# Changing a minibinder against a thioredoxin domain-containing protein

The target is a thioredoxin domain-containing protein: MHSKTLLFTLLLLTTSSLSGCVGEEEEEILAFPVFSAVADDGETYDNQRMSGNAFIVVFSAEWCNNPCHTTMHAIWNTQPELPVLVMSTDPAENAGSLTLSDWHDSANAHDDEDGDSGIELTTYAFMKGVETAAALDITRPGSLAFVNGDGDITYLHEGRLDDTATIQEKWDEASGTA

The starting binder is: MEEVLERAKEIYEKNADEFDEKKLSKFAAHLIYRLRLIKGEIEDEEEAEEVNLELIRSDEYMEESYKEFKDYQ

Backbone model:
Amino acid sequence: MHSKTLLFTLLLLTTSSLSGCVGEEEEEILAFPVFSAVADDGETYDNQRMSGNAFIVVFSAEWCNNPCHTTMHAIWNTQPELPVLVMSTDPAENAGSLTLSDWHDSANAHDDEDGDSGIELTTYAFMKGVETAAALDITRPGSLAFVNGDGDITYLHEGRLDDTATIQEKWDEASGTA
Amino acid sequence: MEEVLERAKEIYEKNADEFDEKKLSKFAAHLIYRLRLIKGEIEDEEEAEEVNLELIRSDEYMEESYKEFKDYQ
């Protein structure tokens, strides 16, 4: 409950497995925000629907290809068919945005620089998520969250994440298979 | 808003190797996103709109915006 400033100060100490800093492991359980959104598949996704299951949220935007699509593909390449919610940080009222369906197609078609013709991200649901992102202080695309079956964020990452070993580790932690 | 989209189209057509309607839409959306962030930093709505109009009329700002957009592609 106490100073979050102390947590950041301790993080600057480089002597390693500092997760043993006093009282750190219970320090802060971050619940995934309350949300409800209709995705490109026509289905409604909300906290109740996801309850009991781990999932990943990728905070992206309809205009974000490389860092965002690369992360989506890296998740698929680590373990296909994971439950991923792709949330746009771009408000629905902004002109110029792609439809959710066109955005999903764009993500599928992304070239990972290995010459493939894309990946069909069949279990990923694309939706708007401006308020959800804002609740996590995310104002730009390129972040992701791993959420466990209790609805708690077990890992929040800023920026591109294409390290499959890290993705697998964080998924194992969120899903309880770690 | 109409002027934002017109300027986005002008800059896109000047810089893109070929016309792609979906990429133009992405550039316009990214530009609107950048302008929205600037509006959020300015409390007076009239001042914020004036600043944004100045920015979209600046070739330097618009070319920079396209360059940053390309970094997301």

Every structure and binding outcome here comes from computation rather than experiment.

## Mutant 1

Q: Is binding to the target diminished in the binder's Y33->T mutant?

A: Yes, it is predicted to be diminished. Y33, on binder helix 2, rests against target W63, and with threonine there the binder has no reliable placement. The short side chain probably cannot replace the ring's broad surface. The starting design remains the template, the best design so far, on which each mutant is built.

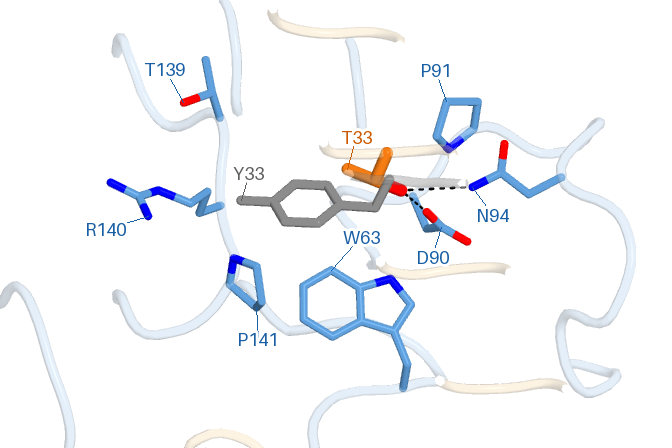
Y33->T near target W63, P91 and P141, with the old side chain gray, the new one orange and target residues blue. Only one of the repeated predictions is pictured each time, with dashes for its possible hydrogen bonds; the text follows the consensus of the predictions, so the two can differ.

## Mutant 2

Q: Would L5->M hurt how this binder sticks to the target?

A: No, it is predicted to have no real effect. On helix 1, L5 only grazes target A95, and methionine makes no lasting contact, so the position seems peripheral. The template keeps L5.

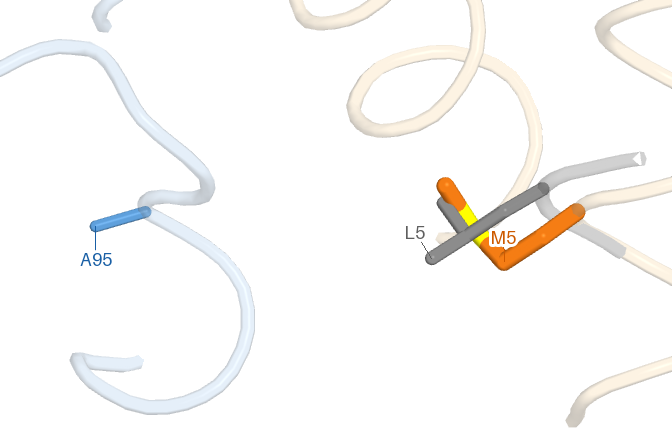
L5->M beside target A95.

## Mutant 3

Q: Is the Y33->R mutant predicted to bind the target more strongly?

A: No, it is predicted to bind far more weakly. The ring against target W63 is gone, and no dependable binding arrangement emerges. Arginine is long, but its flexible, charged side chain seems a poor substitute for an aromatic face.

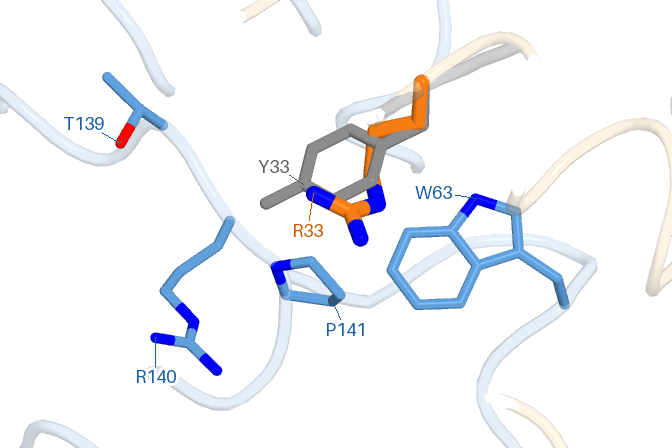
Y33->R laid onto the template's pose, with target W63, T139, R140 and P141.

## Mutant 4

Q: True or false: R36->Y would boost the binder's affinity for the target.

A: True, predicted affinity goes up. R36, on helix 2, forms a salt bridge with target D90 and leans on P91. Tyrosine keeps the proline contact and adds target V130. Elsewhere, binder K22 loses its salt bridge to target D102, and binder A29 its packing against target W63. Covering nonpolar surface may be worth more here than the charge pairs. Y36 enters the template.

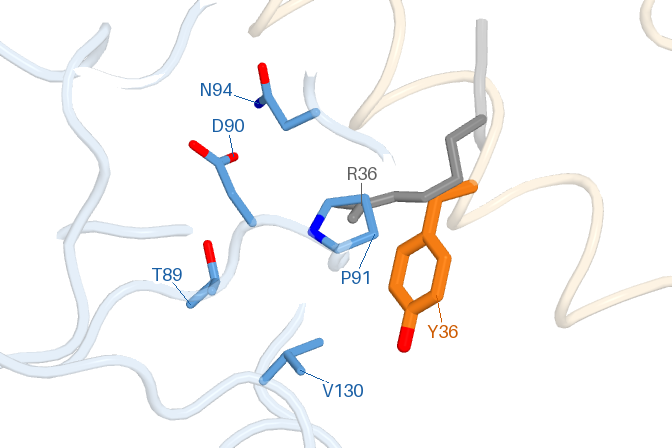
R36->Y with target D90, P91 and V130.

## Mutant 5

Q: What would you expect if A29->V were applied to the binder?

A: Expect weaker binding. A29, on helix 2, only brushes target E62, W63 and D90, whereas valine presses against W63 and A95. Its neighbors adjust: binder K26 trades target E62 for L98, and binder Y33 gains target D90 and P91. The added contacts do not explain the decline, though a beta-branched side chain may sit awkwardly in this helix.

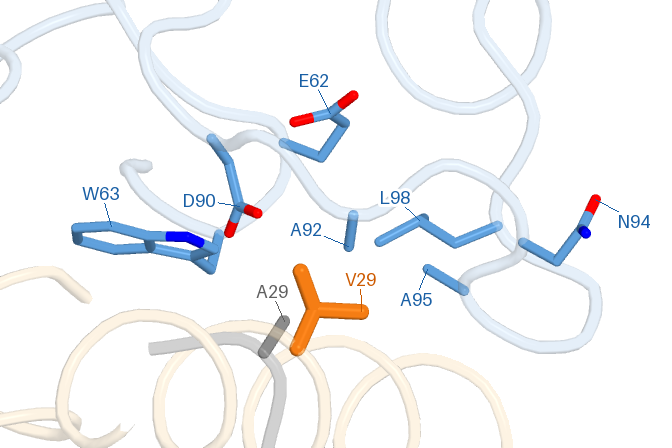
A29->V with target E62, W63, D90 and A95.

## Mutant 6

Q: Does binding survive F69->I intact?

A: No, predicted binding weakens sharply, and the binder cannot be placed reliably. F69, on helix 4, hardly reaches target W63, so direct contact explains little. Its ring may instead brace the binder's own helices.

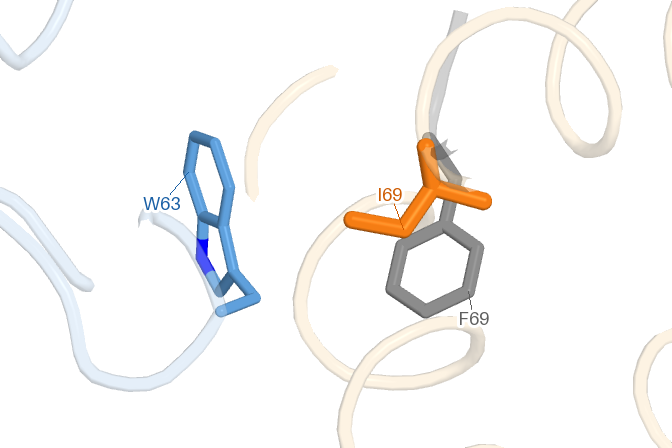
F69->I laid onto the template's pose, beside target W63.

## Mutant 7

Q: Is binding diminished in the mutant combining K22->L, A29->S and Y33->F?

A: No, it is predicted to be enhanced. All three changes lie on helix 2. K22 has no stable contact in the template, while leucine meets the similarly nonpolar target L98. S29 replaces alanine's glancing contacts with a hydrogen bond to target N94. F33 retains packing against target W63, T89 and P141, and rests on T139 instead of hydrogen bonding to its backbone. Binder K26 also gains a hydrogen bond to the backbone of target E62.

No single change can take the credit, although the tyrosine hydroxyl appears dispensable. All three join the template.

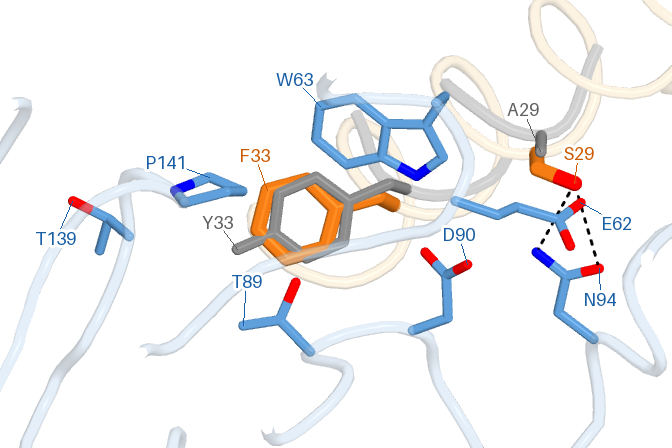
Y33->F and A29->S with target W63, T89, N94, T139 and P141.

## Mutant 8

Q: Would L37->Y hurt how this binder sticks to the target?

A: Yes, it is predicted to hurt badly. L37, on helix 2, sits against target T139, while tyrosine merely skims T89, P91 and T139. Binder K26 also loses its packing against target E62. The larger ring probably fits poorly where leucine sits.

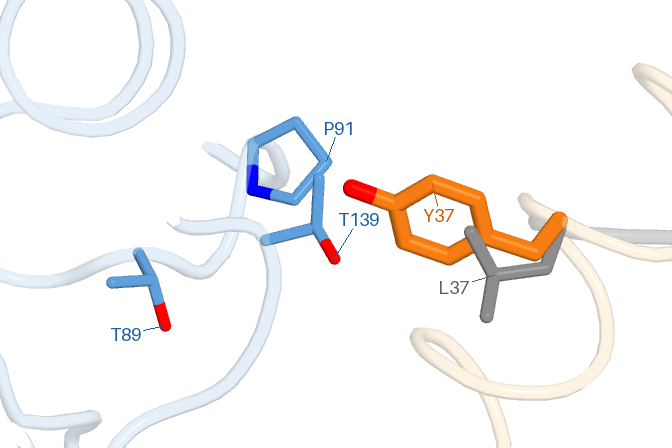
L37->Y with target T89, P91 and T139, the template laid onto the mutant's pose.

## Mutant 9

Q: Is the F69->K mutant predicted to bind more strongly?

A: No, it is predicted to bind much more weakly, with no trustworthy placement. Losing a faint contact with target W63 hardly accounts for that. Since neither lysine nor nonpolar isoleucine replaces F69, the ring's shape may matter within the binder.

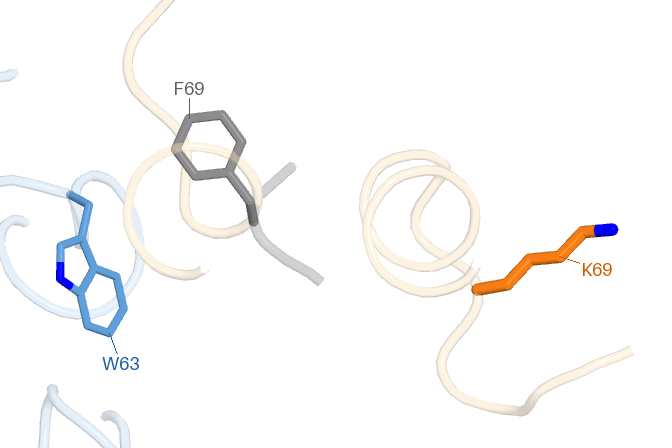
F69->K laid onto the template's pose, beside target W63.

## Mutant 10

Q: True or false: I32->L would boost the binder's affinity.

A: False; predicted affinity goes down. I32, on helix 2, lies against target N94, whereas leucine only grazes target A92. A new hydrogen bond from binder S29 to target E62 does not make up the difference. The side chains are equal in size, so their branching probably matters.

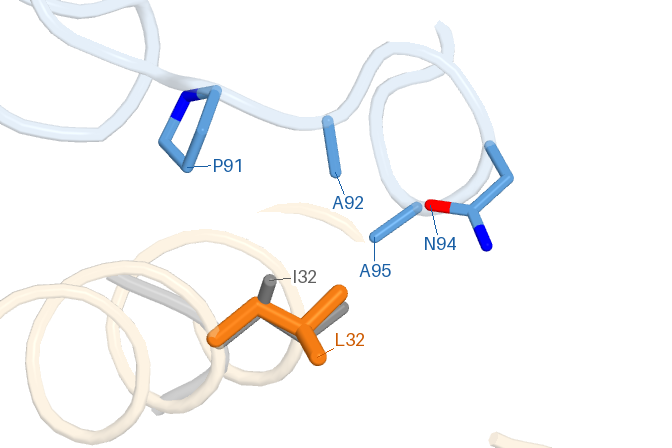
I32->L with target A92 and N94.

## Mutant 11

Q: What would you expect from H30->V, F69->M and Y72->I together?

A: Expect far weaker binding, with no convincing arrangement on the target. Three binder rings around target W63 disappear. H30 on helix 2 rests against it, F69 brushes it, and Y72 on helix 4 covers it along with target C64 and P67. Losing this aromatic cluster is a plausible cause, but the changes' shares cannot be separated.

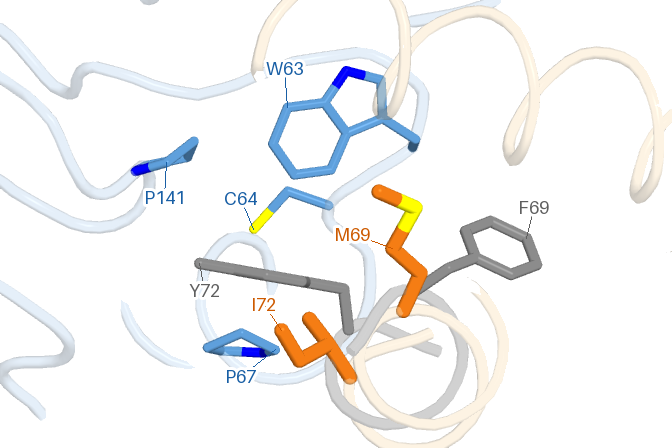
Y72->I and F69->M laid onto the template's pose, with target W63, C64, P67 and P141.

## Mutant 12

Q: Does binding survive F33->T intact?

A: No, modelled binding weakens greatly. F33 spans target W63, T89, T139 and P141, and with threonine the binder's placement becomes uncertain. Together with the earlier threonine and arginine mutants, this suggests that position 33 needs an aromatic ring.

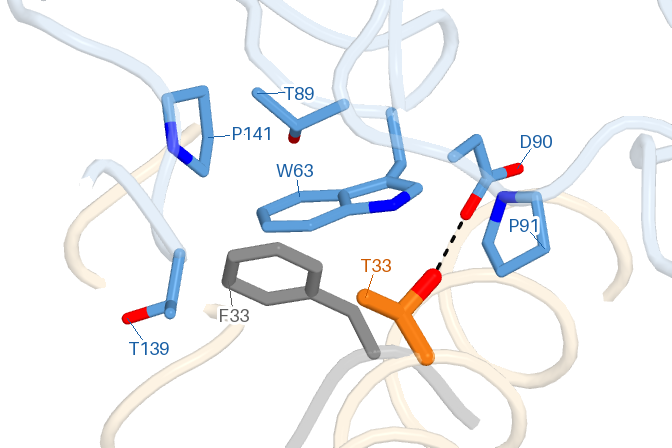
F33->T with target W63, T89, T139 and P141.

## Mutant 13

Q: Is binding diminished in the mutant combining L22->R, I32->L and Y36->K?

A: Yes, predicted binding is diminished. R22 still lies against target L98, but L32 only skims target N94. K36 retains just a trace of tyrosine's packing, at target V130. Binder S25 gains contact with target G96, while binder K26 loses its hold on target E62. I32->L is unfavorable alone, so the effects of the other two changes remain unclear.

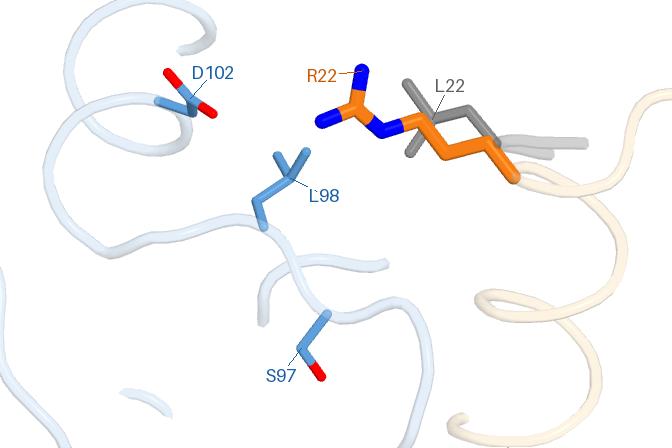
L22->R with target S97, L98 and D102.

## Mutant 14

Q: Would Y72->N hurt how this binder sticks to the target?

A: Yes, it is predicted to hurt severely, leaving no reliable placement. Y72 packs against target W63, C64 and P67, while its backbone hydrogen bonds to those of target N65 and N66. Asparagine could in principle keep these bonds, but the large ring may be what holds the backbone in position.

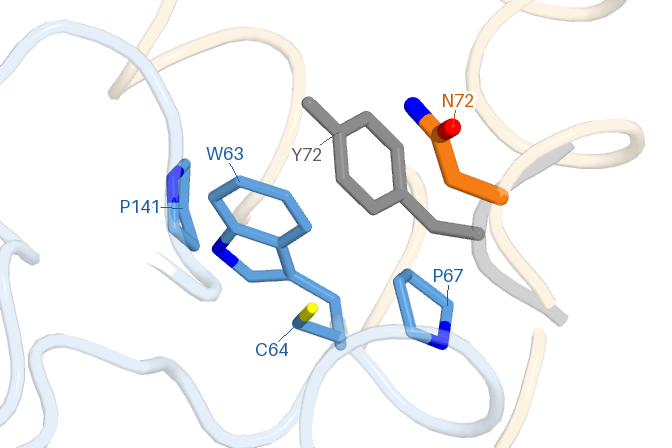
Y72->N laid onto the template's pose, with target W63, C64, P67 and P141.

## Mutant 15

Q: Is the Y72->I mutant predicted to bind more strongly?

A: No, it is predicted to bind far more weakly, again without a settled position. Nonpolar character alone seems insufficient against target W63, C64 and P67. Isoleucine, like asparagine, lacks tyrosine's reach and flat face.

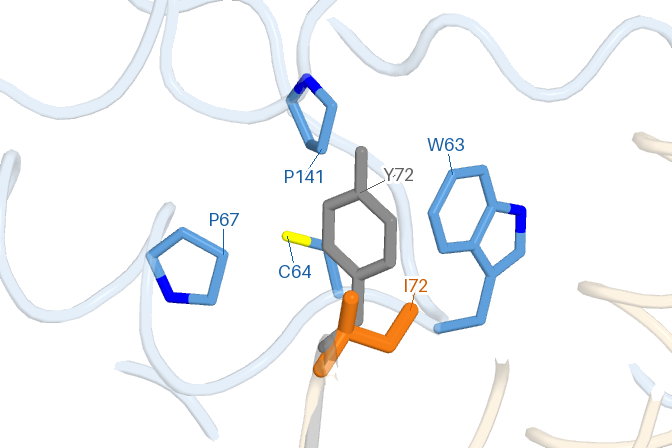
Y72->I with target W63, C64, P67 and P141.

## Mutant 16

Q: True or false: K26->L would boost the binder's affinity.

A: True, predicted affinity rises greatly. K26, on helix 2, lies against target E62 and W63 and hydrogen bonds to the E62 backbone. Leucine gives up E62, keeps W63 and adds target G96 and L98. Binder S25 now packs against target G96 and hydrogen bonds to its backbone, and binder L37 meets target R140. Leucine probably fills this nonpolar patch without the cost of burying a charge. L26 joins the template.

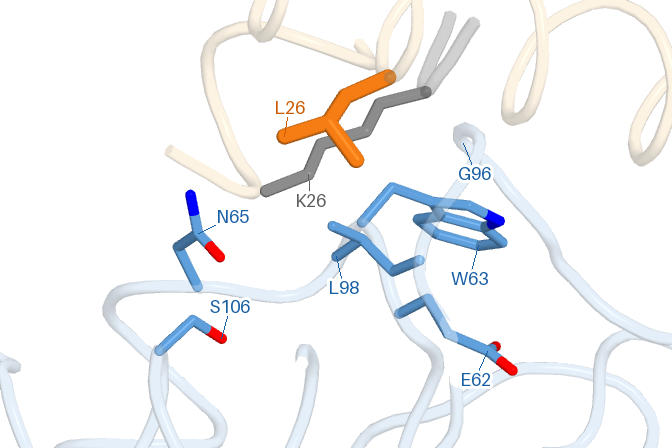
K26->L with target E62, W63, G96 and L98.

## What this target wants

The best design carries K22->L, K26->L, A29->S, Y33->F and R36->Y, and is predicted to bind far better than the start: MEEVLERAKEIYEKNADEFDELKLSLFASHLIFRLYLIKGEIEDEEEAEEVNLELIRSDEYMEESYKEFKDYQ

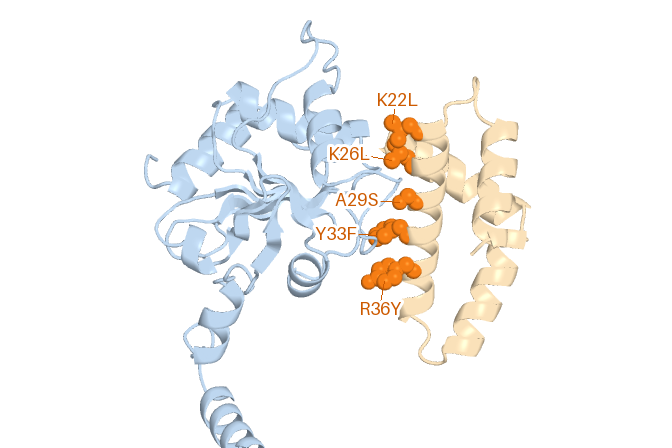
The whole final complex, with the target pale blue, the binder pale orange and side chains that differ from the start as orange spheres.

The predictions favor surrounding target W63 with binder L26, H30, F33 and Y72, with aromatic rings at 33 and 72. They also favor leucines at binder positions 22 and 26 against target L98, and tyrosine at 36 against target P91, although L22 is introduced only alongside other changes.

Polar contacts border this core. In the final model, the small binder residues S25 and S29 hydrogen bond to the backbone of target G96. Binder Y72 and Q73 form hydrogen bonds around target N65, and binder E68 pairs with target R140.

The predictions disfavor removing the rings at binder positions 33, 69 or 72, even though F69 scarcely meets the target. Nonpolar side chains also need the proper shape: valine at 29, leucine at 32 and tyrosine at 37 each lower predicted binding.